Side-chain swaps in a nanobody against a polyketide cyclase/dehydrase

The target was a polyketide cyclase/dehydrase from Halobacteria.

Target sequence: MATTTIEETHVSKVFVAADYRTVWEYITDPMNVPECYPNWTTSVAPEKRHYRGVGTRGDEFTMTPHLDEESGVVDFEIDAGSPVERPRSRLFAIDEHHCLLIHLAVRWEGVDDHGWQEHKRETDEDLGRMKRLVEIDS

Starting nanobody, numbered sequentially along the chain: QLQLVESGGGLVQAGGSLRLSCTASGSTNNMGWFRQGPGKEREFVAYILRILSSTYYADSVKGRFTISRDNAKNTLYLQMNSLKSEDTAVYYCAALQMSDSGVPYVWGKGTRVTVSS

Computed backbone of the complex, before any changes:
Amino acid sequence: MATTTIEETHVSKVFVAADYRTVWEYITDPMNVPECYPNWTTSVAPEKRHYRGVGTRGDEFTMTPHLDEESGVVDFEIDAGSPVERPRSRLFAIDEHHCLLIHLAVRWEGVDDHGWQEHKRETDEDLGRMKRLVEIDS
Amino acid sequence: QLQLVESGGGLVQAGGSLRLSCTASGSTNNMGWFRQGPGKEREFVAYILRILSSTYYADSVKGRFTISRDNAKNTLYLQMNSLKSEDTAVYYCAALQMSDSGVPYVWGKGTRVTVSS
Repeated sequence: MATTTIEETHVSKVFVAADYRTVWEYITDPMNVPECYPNWTTSVAPEKRHYRGVGTRGDEFTMTPHLDEESGVVDFEIDAGSPVERPRSRLFAIDEHHCLLIHLAVRWEGVDDHGWQEHKRETDEDLGRMKRLVEIDS
Repeated sequence: QLQLVESGGGLVQAGGSLRLSCTASGSTNNMGWFRQGPGKEREFVAYILRILSSTYYADSVKGRFTISRDNAKNTLYLQMNSLKSEDTAVYYCAALQMSDSGVPYVWGKGTRVTVSS
């Protein structure tokens, strides 16, 4: 059945003490993904029209950024077969020195309750890691 | 604007070593090395991130090549050990351009490495 409840979704969010351009530049470079998301990605390498990634289980995937700087859209299309996944993030300037980053997760078919709870926790951890890394650099 | 100049290429026997350098005209973000062998497409070699200096390597060079940077000198290095004939290529330095244009990389002109068997 299609996802129909709020329990089938999770929003991770962080306030980042850095200006919009600093956060934007970090979160939109796919080469930063293994540093920021070490629980699912071991390495990323650029290719002509996309990025090739290797997951922590050795699985290969391609990653294609879909970005809109004006609206703060940061979507990475992940293709490891069918169906293609597209995690969605949004970046908002709060003031000259603070941003809000949000990430929407939607529960996929076949994941059990434990796996879904772990995914929500890991996504929260990932945004927390992104915040810390960017704040060190700023 | 940002300019990258590679140096250190040359002719070396298989099993030998070379160290490449890339000097940037200003501050840089993440940086990497790419190469293009005869009749081949340009391929990723190694990458180093600005914040934690995390490094990533193509499988073909892991354990043999080491990327490093000296931010005070705006210089990127590639230490190449245990060179093989298949490492023969023009090696390119690349940096993420820190501009509003969204251009992902600035490239150097390359330095040639030839590994004789």

All structures and binding effects described here came from computational prediction, not from measurement.

Round 1 swapped the nanobody's leucine 52 to arginine, tyrosine 56 to valine and methionine 98 to histidine. Predicted affinity was much lower. Leu52 had rested against the target's Glu35 and Leu133, Tyr56 against its Pro34 and Ser43, and Met98 had made a backbone hydrogen bond with its Arg21. The variant could not be placed reliably, perhaps because it gave up nonpolar packing.

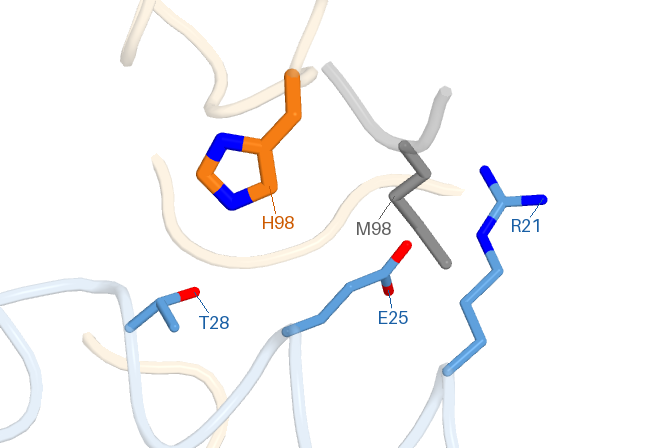
Methionine 98 to histidine, overlaid on the earlier pose near target Arg21, Glu25 and Thr28, with the old side chain gray, the new one orange and target residues blue. Dashes in these pictures mark polar contacts in a single prediction; the text follows the consensus of the predictions, so the two can differ.

Round 2 changed leucine 52 to tyrosine, aspartate 100 to leucine and tyrosine 105 to glutamate. The modelled interaction became far weaker than the start's, with no dependable pose. Asp100 and Tyr105 had only grazed the target, so one suspect was the bulky ring replacing leucine beside target Leu133.

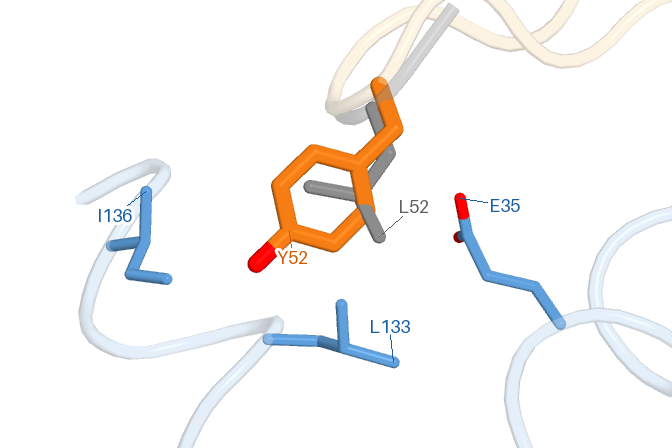
Leucine 52 to tyrosine, with target Glu35, Leu133 and Ile136.

Round 3, again from the start, swapped asparagine 29 to arginine, asparagine 30 to arginine and aspartate 100 to leucine. The predicted loss was large. Asn30 had hydrogen-bonded to target Asp29 and Asn32, a spacing that a long arginine might not match, although the new geometry was uncertain.

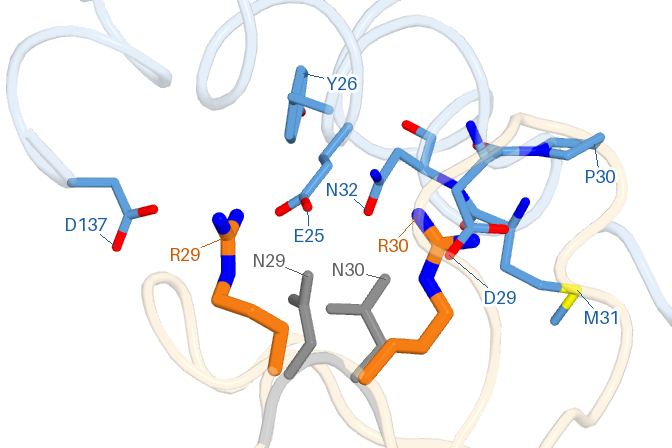
Asparagines 29 and 30 to arginine, overlaid on the earlier pose near target Glu25, Asp29 and Asn32.

Round 4 combined asparagine 29 to tyrosine, serine 99 to glycine and aspartate 100 to glycine, and was predicted to impair binding severely. The original residues had only brushed target Arg21 and Glu25, and no reliable pose emerged, so the contacts did not explain the loss.

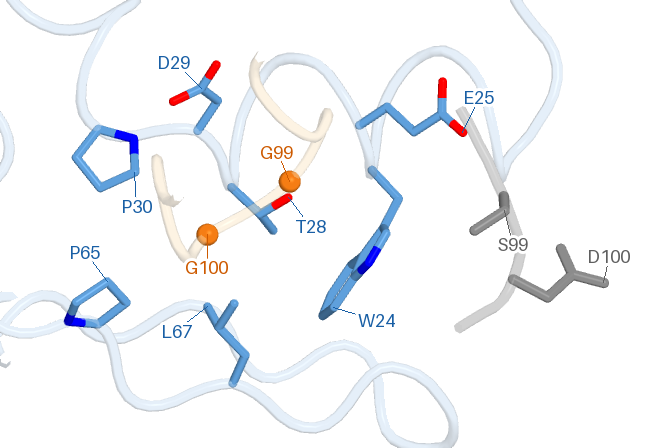
Serine 99 and aspartate 100 to glycine, overlaid on the earlier pose near target Trp24, Glu25 and Thr28.

Round 5 changed only aspartate 100 to glycine. Predicted affinity was higher, and this variant replaced the start as the running best. A faint contact with target Arg21 gave way to a faint one with target Glu69, which explained little. Glycine's flexibility may have let the loop settle more comfortably.

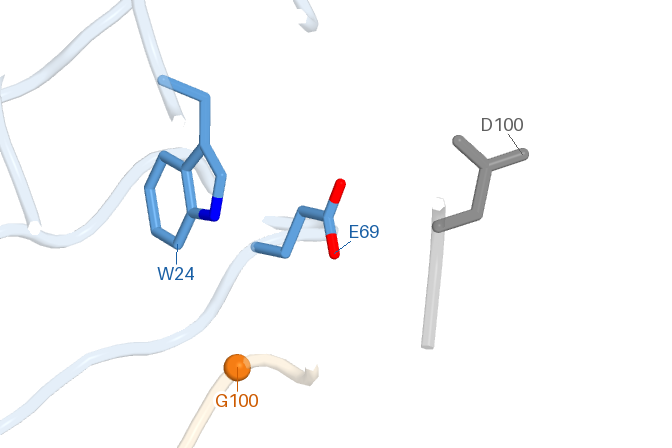
Aspartate 100 to glycine near target Trp24 and Glu69, with the old binder overlaid on the new pose.

Round 6 swapped tyrosine 47 to threonine, leucine 49 to phenylalanine and serine 54 to phenylalanine. A large predicted loss followed. Tyr47 and Leu49 had both pressed against target Met31, and Tyr47 had also hydrogen-bonded to target Asp29. Shrinking one while enlarging the other plausibly spoiled that fit, though the variant's placement was unresolved.

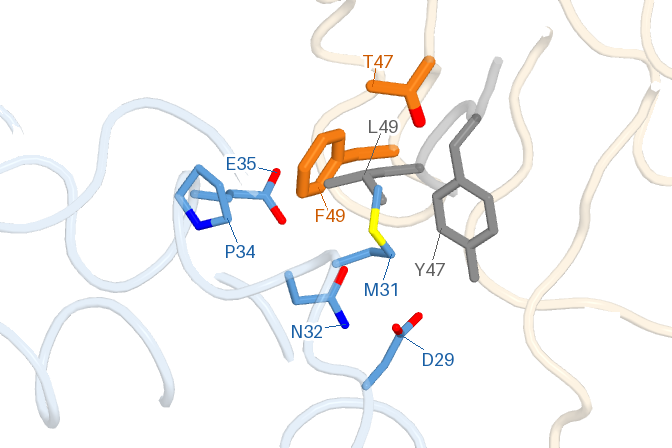
Leucine 49 to phenylalanine and tyrosine 47 to threonine, with target Asp29, Met31 and Glu35.

Round 7 tested leucine 49 to phenylalanine alone. The modelled interaction was much weaker than that of the running best, and no trustworthy pose remained. Leucine had fitted against target Met31 and Glu35. Since both side chains are hydrophobic, the likely difficulty was shape: a broad, rigid ring cannot always occupy the space of a branched chain.

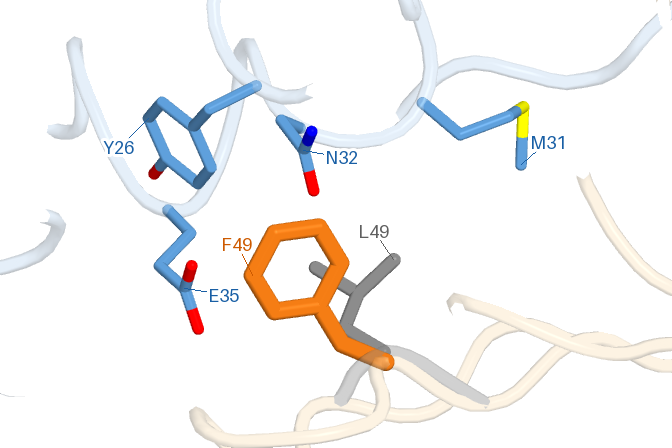
Leucine 49 to phenylalanine, overlaid on the earlier pose near target Tyr26, Met31, Asn32 and Glu35.

In round 8, methionine 98 to valine was predicted to impair binding greatly. Methionine had lain against target Glu25. Valine is shorter and branches next to the backbone, which may have suited this version of the loop poorly, but its contacts could not be assigned.

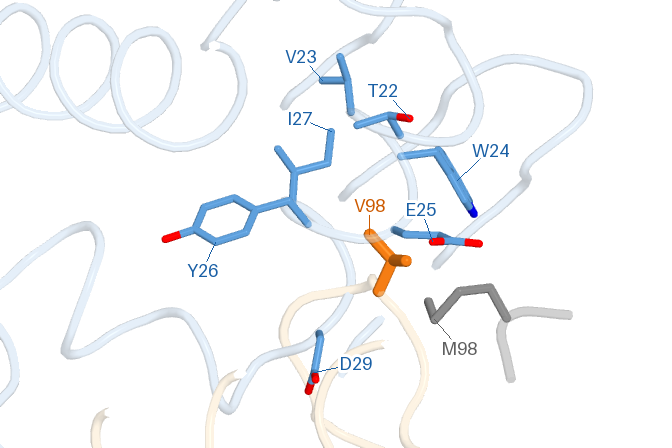
Methionine 98 to valine, overlaid on the earlier pose near target Glu25, Tyr26 and Asp29.

Round 9 swapped asparagine 30 to histidine, and predicted affinity fell sharply. The small amide had formed hydrogen bonds with target Asp29 and Asn32, whereas the variant found no convincing placement. Histidine can also donate and accept hydrogen bonds, but its larger ring probably held those groups in unsuitable positions.

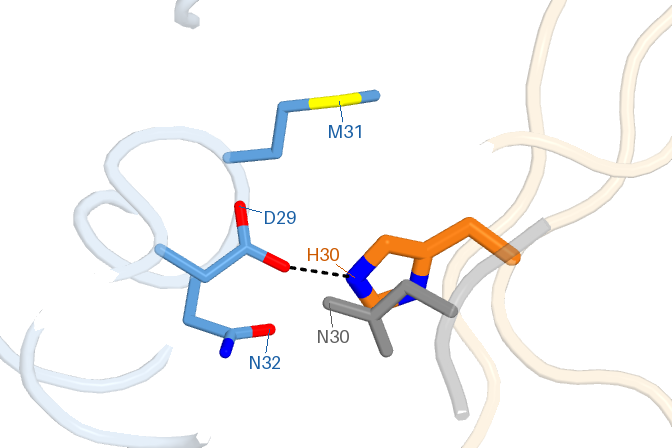
Asparagine 30 to histidine, with target Asp29, Met31 and Asn32.

Round 10 combined leucine 96 to lysine, methionine 98 to histidine and serine 99 to glycine. The modelled interaction got stronger, and all three swaps joined Gly100 in the running best. Lys96 and His98 only skimmed target Asp29 and Glu25, respectively, where their predecessors had packed. Gly99, however, made backbone hydrogen bonds with target Arg21 and Glu25, whereas serine had merely grazed target Glu69. A more flexible loop may have traded packing for hydrogen bonding along this helix, although no swap could be credited alone.

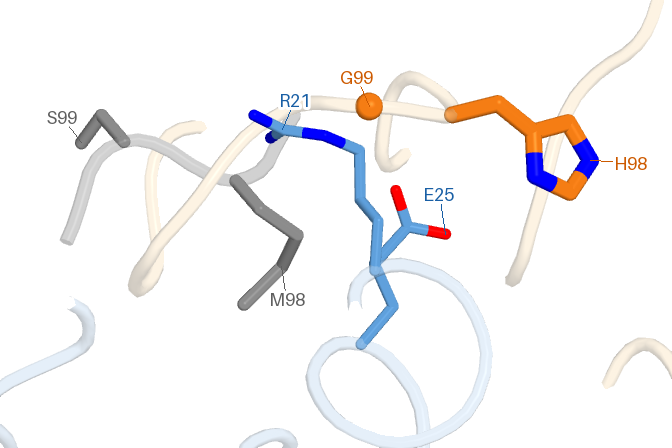
Serine 99 to glycine and methionine 98 to histidine near target Arg21 and Glu25, with the old binder overlaid on the new pose.

Round 11 changed asparagine 29 to tryptophan, leucine 52 to tyrosine and glycine 99 to glutamate. Predicted affinity was far lower, and the pose was uncertain. Asn29 and Gly99 had both hydrogen-bonded to target Glu25, while Leu52 had met target Glu35 and Leu133. Added bulk, or a negative charge near that Glu25, could have been responsible.

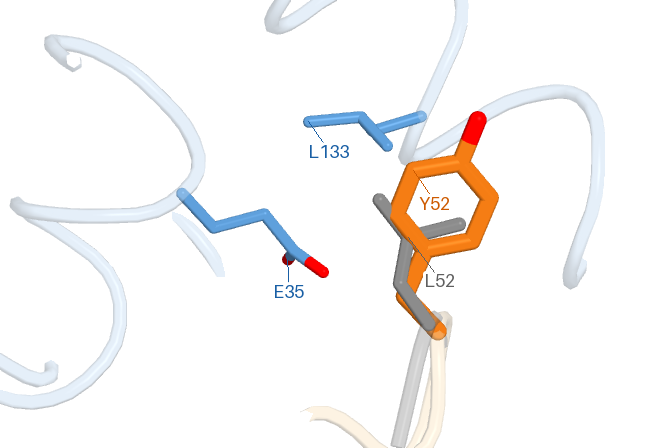
Leucine 52 to tyrosine, with target Glu35 and Leu133.

Round 12 swapped serine 53 to aspartate, glycine 99 to arginine and valine 103 to threonine. The set was predicted to improve binding and was carried forward. Positions 53 and 103 had no persistent target contact before or after. Arg99 kept the backbone hydrogen bonds to target Arg21 and Glu25, so these did not require glycine. It also packed against that Arg21, which may have outweighed the repulsion between their positive charges, though this swap was not tested separately.

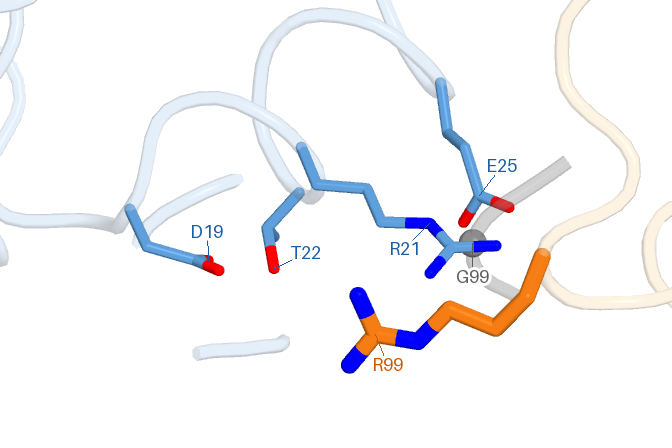
Glycine 99 to arginine, with target Asp19, Arg21, Thr22 and Glu25.

Round 13 changed tyrosine 47 to valine, isoleucine 51 to histidine and tyrosine 105 to lysine, at a large predicted loss. Tyr47 had hydrogen-bonded to the backbone of target Met31 and Val44, Tyr105 to target Asp29, and both rings had covered target Met31. Ile51 had nestled among the target's Tyr26, Leu133, Ile136 and Asp137. Removing the rings and putting a polar residue on a mostly hydrophobic patch could each explain why no reliable pose remained.

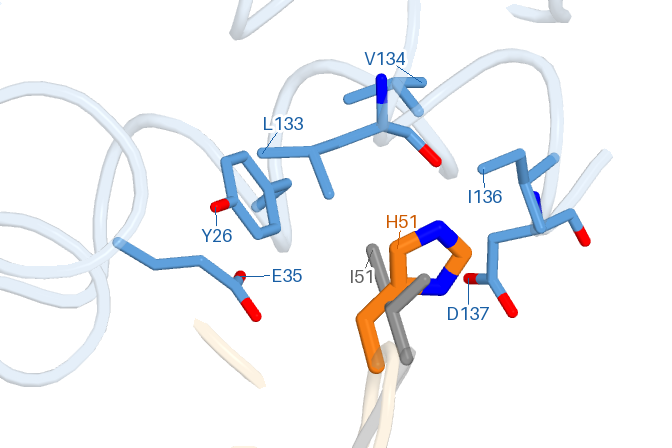
Isoleucine 51 to histidine, overlaid on the earlier pose near target Tyr26, Leu133, Ile136 and Asp137.

Round 14 swapped leucine 52 to glycine. The modelled interaction became much weaker, without a well-defined arrangement. Leucine had leaned on target Leu133, and glycine has no side chain to offer, suggesting that this hydrophobic contact mattered. Extra backbone freedom may also have unsettled the loop.

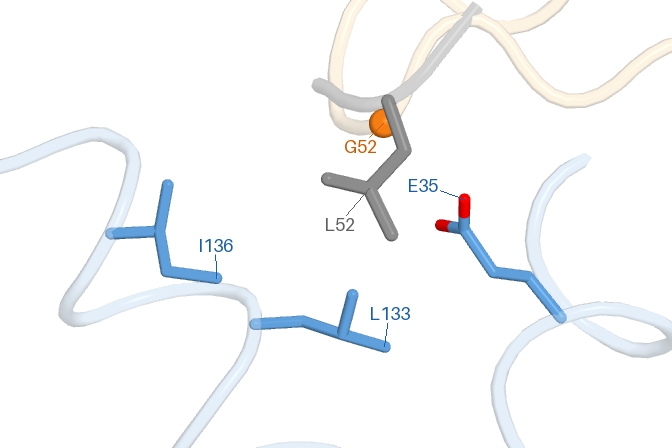
Leucine 52 to glycine, overlaid on the earlier pose near target Glu35, Leu133 and Ile136.

In round 15, histidine 98 to valine gave a predicted gain and entered the running best. Both residues touched target Glu25 only lightly, and the differences lay elsewhere. The nanobody's Asn29 and Ser101 gained hydrogen bonds to target Glu25 and Thr28, respectively. Meanwhile Ile51 lost its packing with target Leu133, and Arg99 and Gly100 lost backbone hydrogen bonds to target Arg21 and Glu25, respectively. Valine had fared badly against methionine in round 8, so its effect probably depended on the surrounding loop and on the residue it replaced.

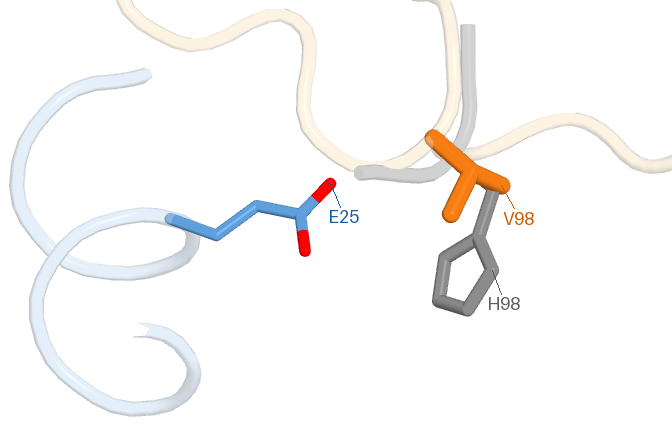
Histidine 98 to valine, with target Glu25.

Round 16 combined tyrosine 47 to valine, leucine 49 to tyrosine and tyrosine 105 to asparagine. Predicted affinity dropped steeply, and the running best stood. All three original side chains had packed around target Met31, with the tyrosines adding hydrogen bonds. The variant could not be positioned with confidence, consistent with disruption of that cluster.

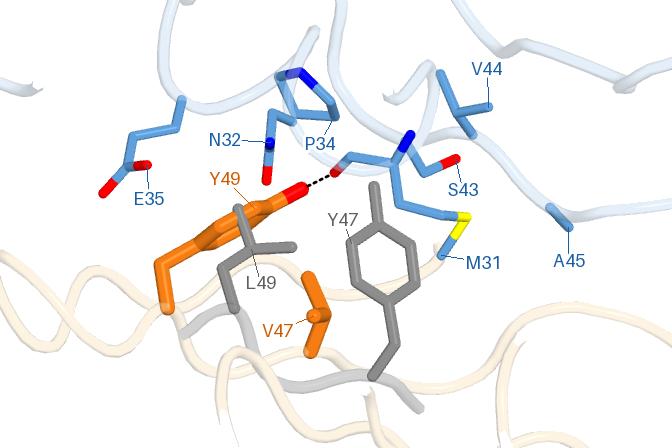
Leucine 49 to tyrosine and tyrosine 47 to valine, with target Met31, Glu35, Val44 and Ala45.

The best design overall came from round 15 and carried Asp53, Lys96, Val98, Arg99, Gly100 and Thr103. Its interface was modelled with confidence, and its predicted binding was far stronger than the start's.

Final nanobody: QLQLVESGGGLVQAGGSLRLSCTASGSTNNMGWFRQGPGKEREFVAYILRILDSTYYADSVKGRFTISRDNAKNTLYLQMNSLKSEDTAVYYCAAKQVRGSGTPYVWGKGTRVTVSS

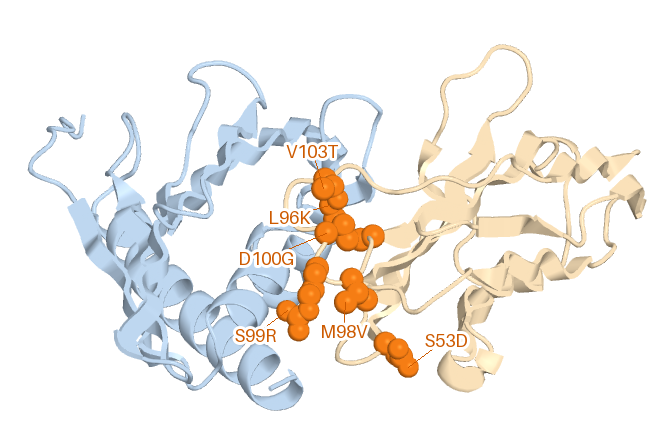
The whole final complex, with the target pale blue, the binder pale orange and side chains that differ from the start as orange spheres.

For this target, the predictions favored a binder that surrounded target Met31 with hydrogen-bonding tyrosines at 47 and 105 and a leucine at 49. They favored aliphatic side chains at 51 and 52 against the helix bearing target Leu133 and Ile136, and a small amide at 30 for target Asp29 and Asn32. The binder's Arg50 formed a salt bridge with target Asp137, and its Phe34, Phe44 and Trp107 covered the strand around target Ala45 and Pro46, though none of these was varied.

Every predicted gain involved the binder's loop at 96 to 100, near the helix carrying target Arg21 and Glu25, with glycine favored at 100 and valine at 98 once its neighbors had changed. The predictions argued against a ring at 49, histidine at 30 and glycine at 52 and, less directly, against replacing the tyrosines at 47 and 105.